# Reshaping an antibody against an acyl carrier protein

A phenylalanine ends a helix just after three consecutive glutamates, placing an oily ring beside a strip of negative charge. This site belongs to the target, an acyl carrier protein from a Gammaproteobacteria bacterium.

Target: MTDSQQIEQRIKRIIADKTKLDEADLHAGLNLEESGLDSFARIELILVIEEEFDIELSDSESANVATIADIVTLIAAKVGT

Starting antibody Fv: VH: QVQLVQSGAEVKKPGSSVKVSCKASGGTFTSLTVSWVRQAPGQGLEWMGWIRQALDQTNYAQKFQGRVIITADESSNTAYMELNSLKSEDTAVYYCAKVTSGLILEGGILRKEENVIWGQGTMVTVSS VL: DIVLTQTPLSLPVSLGDQASISCRSSQSLDTSDGDSYLHWYLQKPGQSPKLLIYKASNRVSGVPDRFSGSGSGTDFTLKISRVEAEDLGVYFCSQRYPGKPETFGAGTKLELK

Here is the predicted structure of the unmutated complex.
Amino acid sequence: MTDSQQIEQRIKRIIADKTKLDEADLHAGLNLEESGLDSFARIELILVIEEEFDIELSDSESANVATIADIVTLIAAKVGT
Amino acid sequence: QVQLVQSGAEVKKPGSSVKVSCKASGGTFTSLTVSWVRQAPGQGLEWMGWIRQALDQTNYAQKFQGRVIITADESSNTAYMELNSLKSEDTAVYYCAKVTSGLILEGGILRKEENVIWGQGTMVTVSS
Amino acid sequence: DIVLTQTPLSLPVSLGDQASISCRSSQSLDTSDGDSYLHWYLQKPGQSPKLLIYKASNRVSGVPDRFSGSGSGTDFTLKISRVEAEDLGVYFCSQRYPGKPETFGAGTKLELK
Repeated sequence: MTDSQQIEQRIKRIIADKTKLDEADLHAGLNLEESGLDSFARIELILVIEEEFDIELSDSESANVATIADIVTLIAAKVGT
Repeated sequence: QVQLVQSGAEVKKPGSSVKVSCKASGGTFTSLTVSWVRQAPGQGLEWMGWIRQALDQTNYAQKFQGRVIITADESSNTAYMELNSLKSEDTAVYYCAKVTSGLILEGGILRKEENVIWGQGTMVTVSS
Repeated sequence: DIVLTQTPLSLPVSLGDQASISCRSSQSLDTSDGDSYLHWYLQKPGQSPKLLIYKASNRVSGVPDRFSGSGSGTDFTLKISRVEAEDLGVYFCSQRYPGKPETFGAGTKLELK
């Protein structure tokens, strides 16, 4: 069983690697759009996440992502099956 | 473009072990997700297992369970496949492979593209 | 495990011919999202496999448009409209259905008559 805290830490690392945001400033409640990520950047982030976690997110699931916590919840659900 | 470079060919005796490396370069990923597949001479392809480093997970084909260990080193972007208790039937080319995804713009439409990148293969010969 | 059966196992052609290769799966490779998890590879002698078509019909960038894939469910086809010398080699279908061990067809050798 994958620890949601482990997923969250990996997501923060991915975001810090793909953006100019500092990993230390990232937290579960952070809203991605409000942090400066435009829609293309968020789509690219989702593709990187899909690749690293070996999952696929539907268009509906991807469109409903607003925060880091939303991403963590989706990943936990996909890898738990 | 992602490239996977594997360690060189090996000749082994029955009962010994082999550890093949697979170094990834040219990508922007923070962790490795790779599969290992082998091909005996003149034969088809046989999946051995995968590692999802982001999840600290491995999955092995039932045939190899107990004999194969797949690991990865984040600092060097290198995955490893170790096969123990070698038999002559294990003589094969061993490949690592990685699914990659990207976006392309076709006719004003943004769409996902997938590919699978393979290492060059590592010949492992098991003979007495 | 999901068994993939390719036909024919050997396909002799002349350059410029159309070639057609079949892959049949022991169970449906379709998902509720509308994808079919069937892929096509070419392996030339002494080389690693190269992906041509992913998810039944999607051509990888750089693959010539003379290659096309079709099918769904359990029956899939790869077609080459006009065979060129660089197309010779062994073609494999593969499946990566979610939650299942990856499997491969036995291969189809495309060779000159």

All structures and binding effects here were a prediction model's plausible guesses, not measurements. Numbering runs sequentially along each chain, and each variant was compared with the baseline, the best design up to then.

## Variant 1

With heavy-chain threonine 30 to tryptophan, serine 31 to glutamine and lysine 98 to serine, predicted affinity fell sharply. Thr30 and Ser31 had hydrogen-bonded to target Glu52, and Lys98 had paired with target Glu51. No reliable pose emerged, so crowding remained only a possible cause.

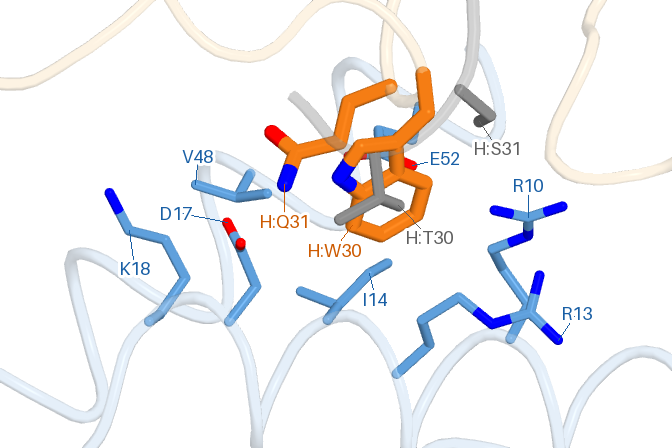
Heavy-chain Trp30 and Gln31 (orange) are overlaid on the earlier pose, with old side chains gray and target residues, including Arg10 and Glu52, blue. Only one of the repeated predictions is pictured each time, with dashes for its possible hydrogen bonds; only those that persist from model to model count as bonds in the text.

## Variant 2

Carrying heavy-chain leucine 55 to histidine, valine 99 to glutamine and threonine 100 to valine, the antibody was expected to underperform badly. Its placement was uncertain, but polar histidine may have suited target Ile7, Phe53 and Val79 less than leucine had.

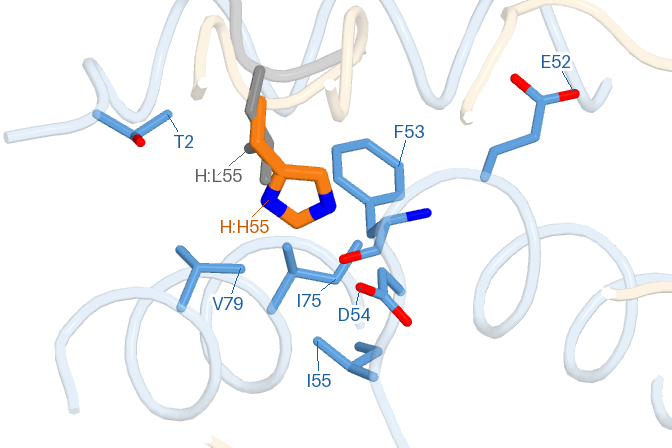
Heavy-chain His55 is overlaid on the earlier pose near target Phe53 and Val79.

## Variant 3

Heavy-chain leucine 55 to phenylalanine, aspartate 56 to tyrosine and leucine 103 to tyrosine rendered the modelled binder far less potent. Phe55 lost target Val79, and Tyr56 gave up a hydrogen bond to target Gln6. Tyr103 merely kept leucine's partners.

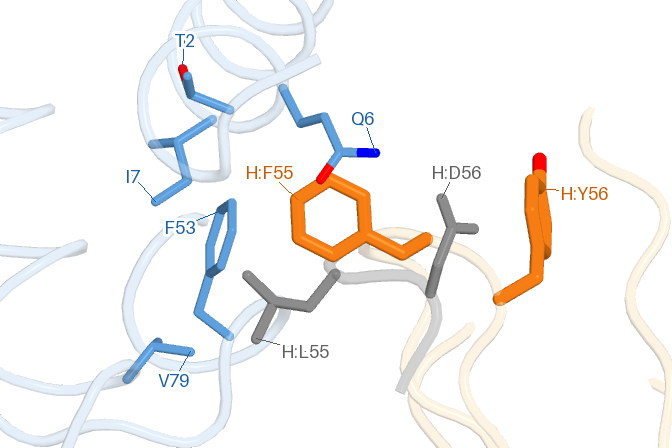
Heavy-chain Phe55 and Tyr56 appear with target Gln6, Phe53 and Val79.

## Variant 4

Adding heavy-chain threonine 30 to isoleucine, alanine 54 to threonine and leucine 110 to valine was predicted to make binding much weaker. No dependable pose explained this, though isoleucine lacks the hydroxyl that had bonded to target Arg10 and Glu52.

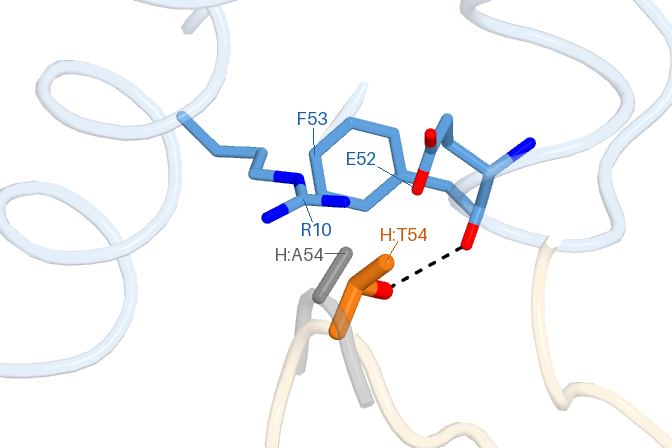
Heavy-chain Thr54 appears with target Arg10, Glu52 and Phe53.

## Variant 5

Heavy-chain threonine 33 to alanine and threonine 100 to arginine appeared beneficial to computed binding. Where Thr100 had grazed target Glu51, arginine packed against it and formed a salt bridge. That plausibly outweighed losing Thr33's hydrogen bond to the target backbone. Both swaps entered the baseline.

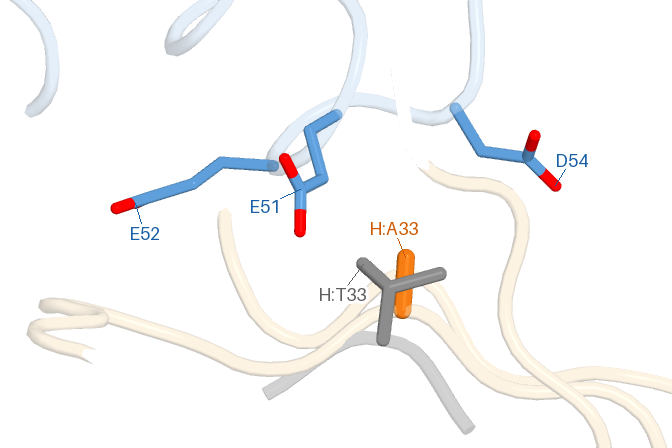
Heavy-chain Ala33 appears with target Glu51, Glu52 and Asp54.

## Variant 6

When heavy-chain lysine 98 to glutamine and glycine 102 to valine joined light-chain tyrosine 37 to valine, predicted binding weakened greatly. Gln98 lost target Glu51, Val37 lost a faint contact with target Glu56, and Val102 added nothing evident.

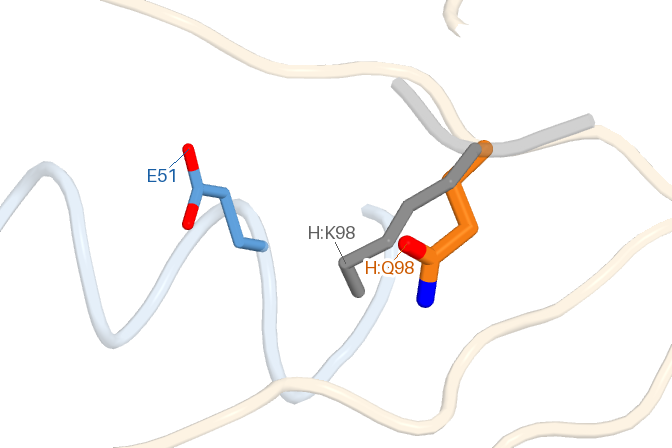
Heavy-chain Gln98 appears with target Glu51.

## Variant 7

For heavy-chain serine 31 to aspartate and aspartate 56 to glutamine, computed affinity dropped steeply. The complex could not be modelled confidently, but Asp31 may have repelled target Glu52, serine's former partner.

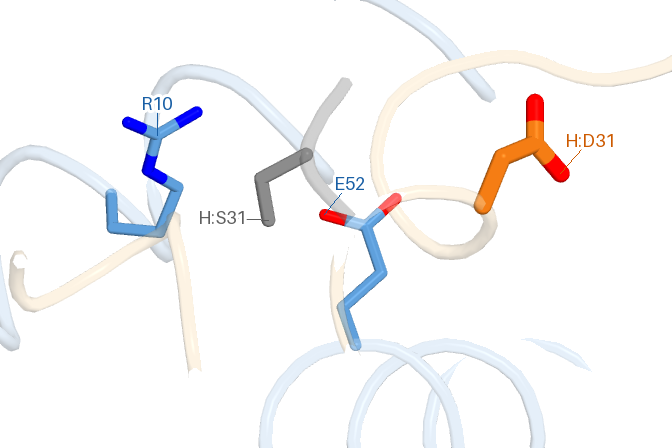
Heavy-chain Asp31 is overlaid on the earlier pose near target Arg10 and Glu52.

## Variant 8

With heavy-chain serine 31 to glycine, leucine 103 to phenylalanine and glutamate 114 to phenylalanine, the antibody was predicted to trail the baseline. Phe114 replaced a like charge near target Glu56, but light-chain Lys55 lost its salt bridge there. Gly31 kept only the backbone bond to target Glu52.

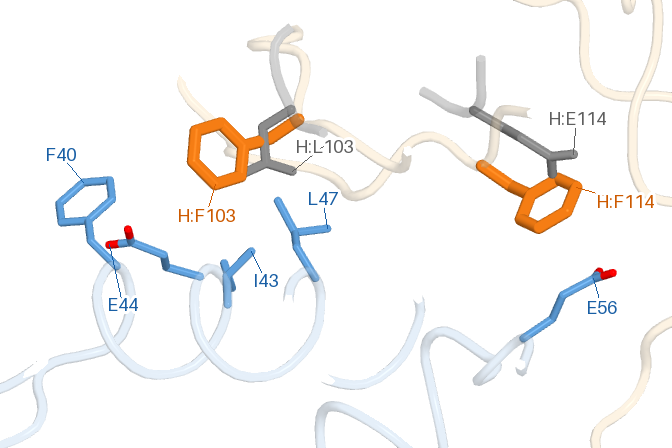
Heavy-chain Phe103 and Phe114 appear with target Ile43, Leu47 and Glu56.

## Variant 9

Heavy-chain threonine 28 to valine, phenylalanine 29 to alanine and arginine 100 to leucine made the modelled binder less potent. Leucine could not keep the salt bridge to target Glu51, nor valine the side-chain hydrogen bond to target Lys18. Either loss could have contributed.

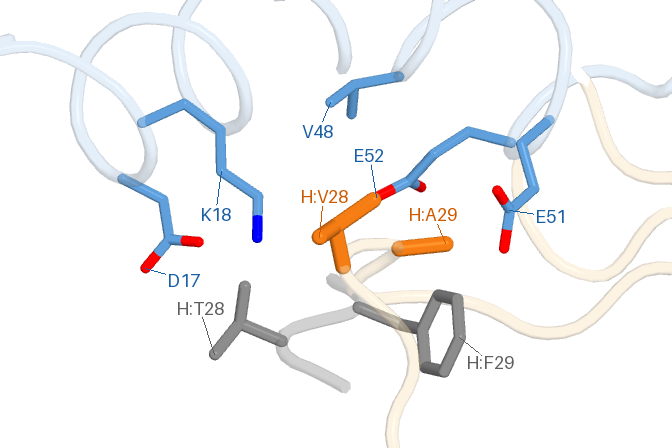
Heavy-chain Val28 and Ala29 appear with target Lys18, Glu51 and Glu52.

## Variant 10

Adding heavy-chain threonine 28 to glycine and phenylalanine 29 to tyrosine, with light-chain tyrosine 37 to arginine, was expected to tighten binding. Two glancing contacts became specific: Tyr29 hydrogen-bonded to target Glu51, and Arg37 paired with target Glu56. Gly28 still held target Lys18 through a backbone bond. All three swaps were carried forward.

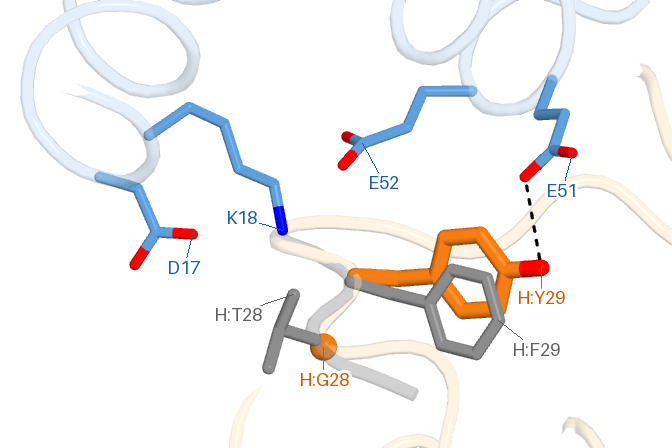
Heavy-chain Tyr29 and Gly28 appear with target Lys18, Glu51 and Glu52.

## Variant 11

Heavy-chain tyrosine 29 to phenylalanine and light-chain arginine 37 to tyrosine appeared highly detrimental to predicted binding. These reversals removed the hydroxyl's bond to target Glu51 and the salt bridge to target Glu56, suggesting that at least one mattered.

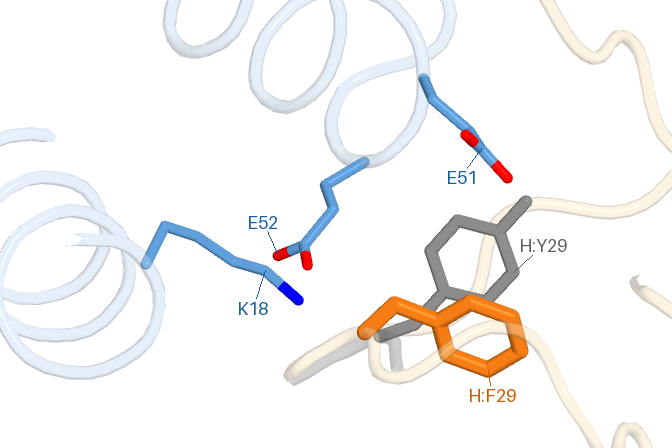
Heavy-chain Phe29 appears with target Lys18, Glu51 and Glu52.

## Variant 12

When heavy-chain tyrosine 29 to phenylalanine and serine 101 to leucine accompanied light-chain arginine 37 to tyrosine, computed binding was essentially unchanged, and the baseline stayed. Only Leu101 distinguished this from variant 11, so it evidently offset that loss. It packed against target Leu47, Glu50 and Glu51, perhaps exploiting the glutamates' nonpolar stems.

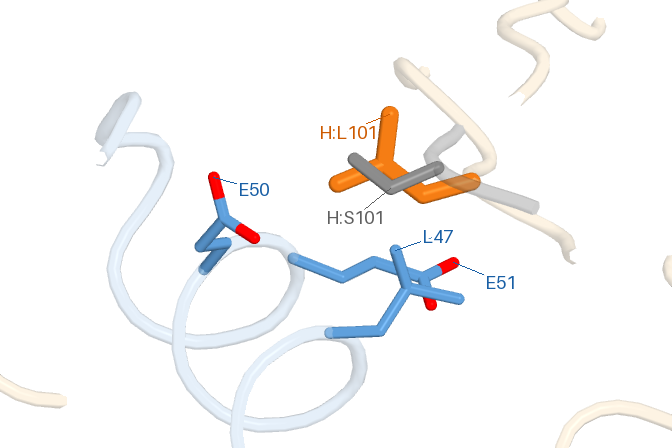
Heavy-chain Leu101 appears with target Leu47, Glu50 and Glu51.

## Variant 13

With heavy-chain leucine 103 to glycine and light-chain arginine 37 to isoleucine, predicted affinity fell. Glycine surrendered leucine's hydrophobic packing against target Ile43 and Leu47, while isoleucine offered target Glu56 neither a charge nor a hydrogen bond.

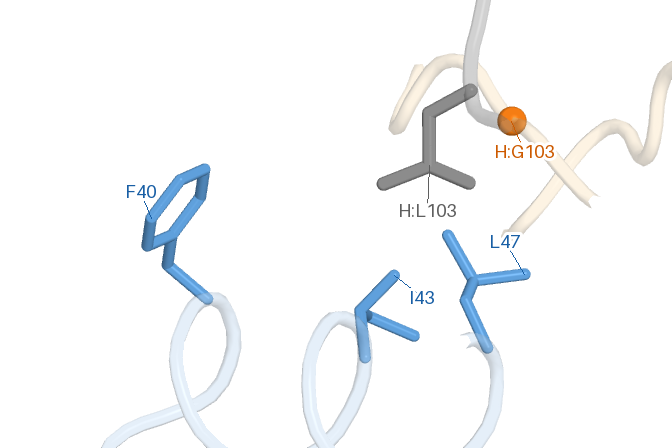
Heavy-chain Gly103 appears with target Phe40, Ile43 and Leu47.

## Variant 14

Bearing heavy-chain arginine 52 to tyrosine, alanine 54 to methionine and leucine 55 to tryptophan, the antibody was expected to lag far behind. All three original residues had touched target Phe53. The replacements may have overfilled that space, though no trustworthy pose confirmed it.

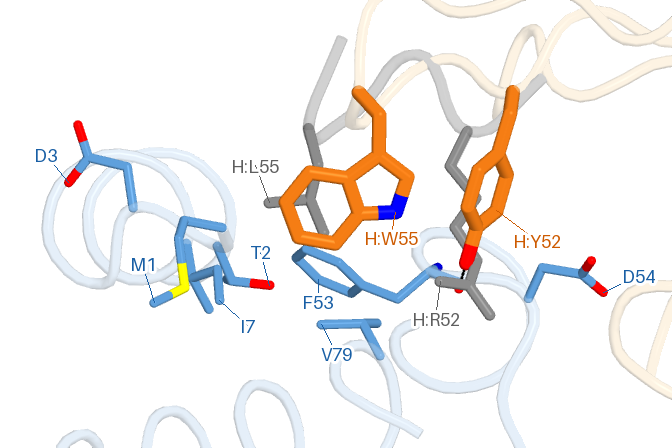
Heavy-chain Tyr52 and Trp55 appear with target Ile7, Phe53 and Val79.

## Variant 15

Heavy-chain lysine 98 to arginine and arginine 100 to histidine, with light-chain lysine 55 to methionine, left the modelled binder much less potent. Arg98 took over the salt bridge to target Glu51, but Met55 lost the one to target Glu56. Hydrogen bonds to target Arg10 and Lys18 also disappeared.

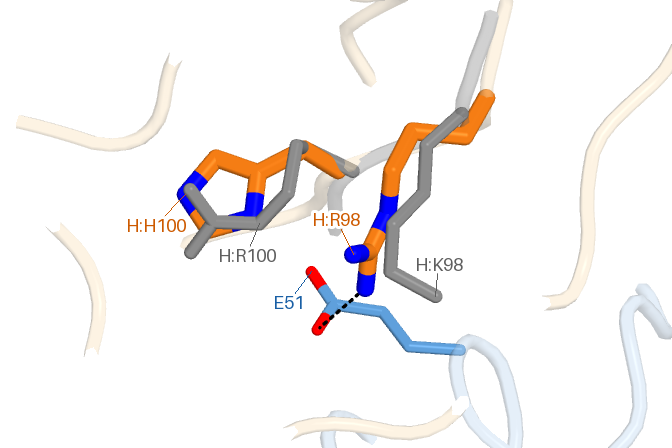
Heavy-chain His100 and Arg98 appear with target Glu51.

## Variant 16

Adding heavy-chain lysine 98 to leucine and serine 101 to aspartate was predicted to weaken binding severely. Leu98 lost lysine's bond to the target backbone, and Asp101 placed negative charge beside target Glu50 and Glu51, probably repelling both.

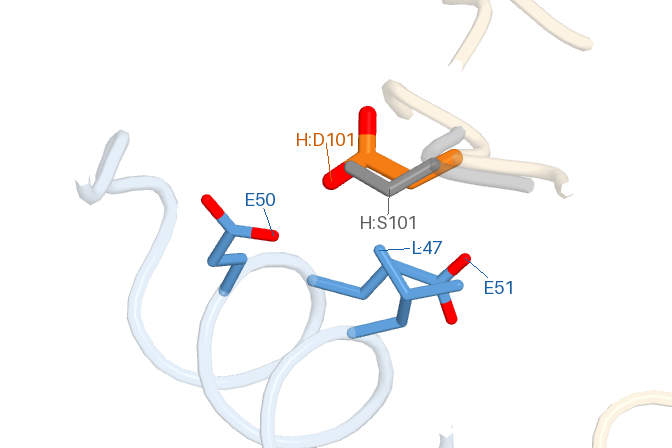
Heavy-chain Asp101 appears with target Leu47, Glu50 and Glu51.

## Variant 17

Heavy-chain serine 101 to leucine, with light-chain arginine 37 to tyrosine and proline 101 to threonine, appeared beneficial to computed binding. Leu101 traded a hydrogen bond to target Glu50 for packing, and Tyr37 replaced the salt bridge to target Glu56 with a hydrogen bond and packing. Light-chain Thr101 made no lasting contact, leaving its role unexplained. All three swaps were kept.

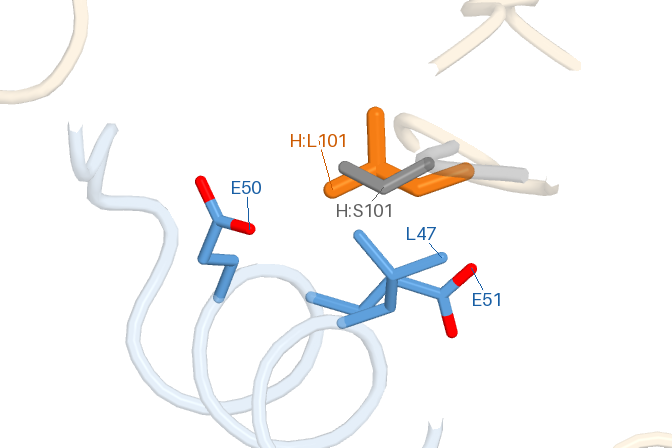
Heavy-chain Leu101 appears with target Leu47, Glu50 and Glu51.

## Variant 18

When heavy-chain glycine 28 to alanine, serine 31 to glutamate and arginine 52 to leucine were introduced, predicted binding weakened drastically. The pose shifted, and all three positions lost their hydrogen bonds to the target. Repulsion between Glu31 and target Glu52 may have contributed.

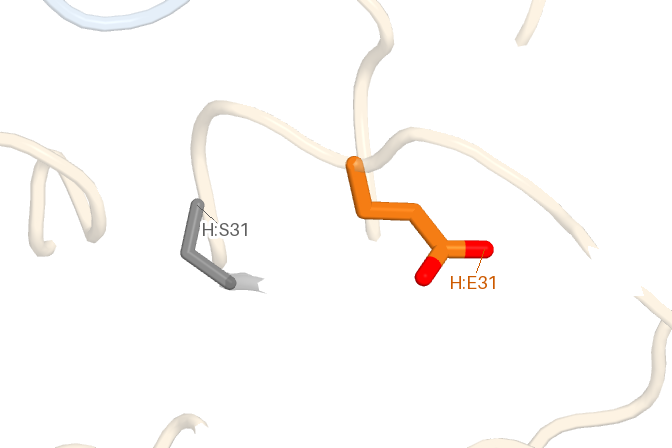
Heavy-chain Glu31 is shown with the old binder overlaid on the new pose and no target residue near enough to draw.

## The resulting design

Variant 17 was best overall, with far better predicted binding than the start and a confidently modelled interface. Its new residues were heavy-chain Gly28, Tyr29, Ala33, Arg100 and Leu101, and light-chain Thr101.

Final design: VH: QVQLVQSGAEVKKPGSSVKVSCKASGGGYTSLAVSWVRQAPGQGLEWMGWIRQALDQTNYAQKFQGRVIITADESSNTAYMELNSLKSEDTAVYYCAKVRLGLILEGGILRKEENVIWGQGTMVTVSS VL: DIVLTQTPLSLPVSLGDQASISCRSSQSLDTSDGDSYLHWYLQKPGQSPKLLIYKASNRVSGVPDRFSGSGSGTDFTLKISRVEAEDLGVYFCSQRYPGKTETFGAGTKLELK

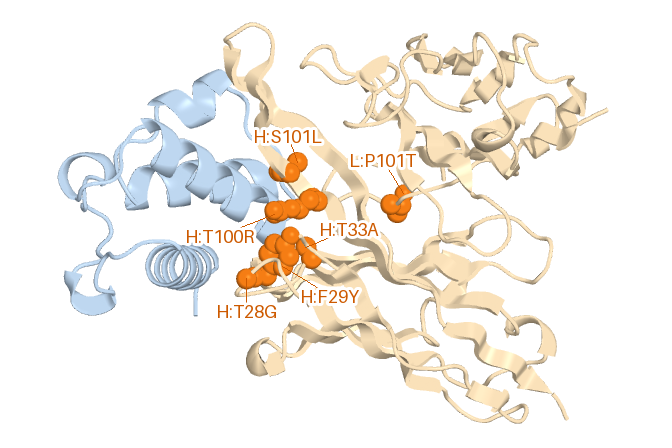
The final complex shows the target in pale blue and the binder in pale orange, with changed side chains as orange spheres.

## What this target wants

The predictions favored hydrogen-bond donors and positive charges along the target's acidic strip. Heavy-chain Thr30 and Ser31 held target Glu52, heavy-chain Tyr29 and Arg100 held target Glu51, and light-chain Tyr37 and Lys55 met target Glu56. Heavy-chain Leu101 suggested that nonpolar packing can suit glutamates too.

For the hydrophobic patches, they favored aliphatic side chains: heavy-chain Ala54 and Leu55 against target Phe53, and heavy-chain Leu103 against target Ile43 and Leu47.

They disfavored acids at heavy-chain positions 31 and 101, rings at heavy-chain 55, and replacing heavy-chain Lys98 or Arg100. Because the swaps came in groups, most of these single-position preferences remained inferences.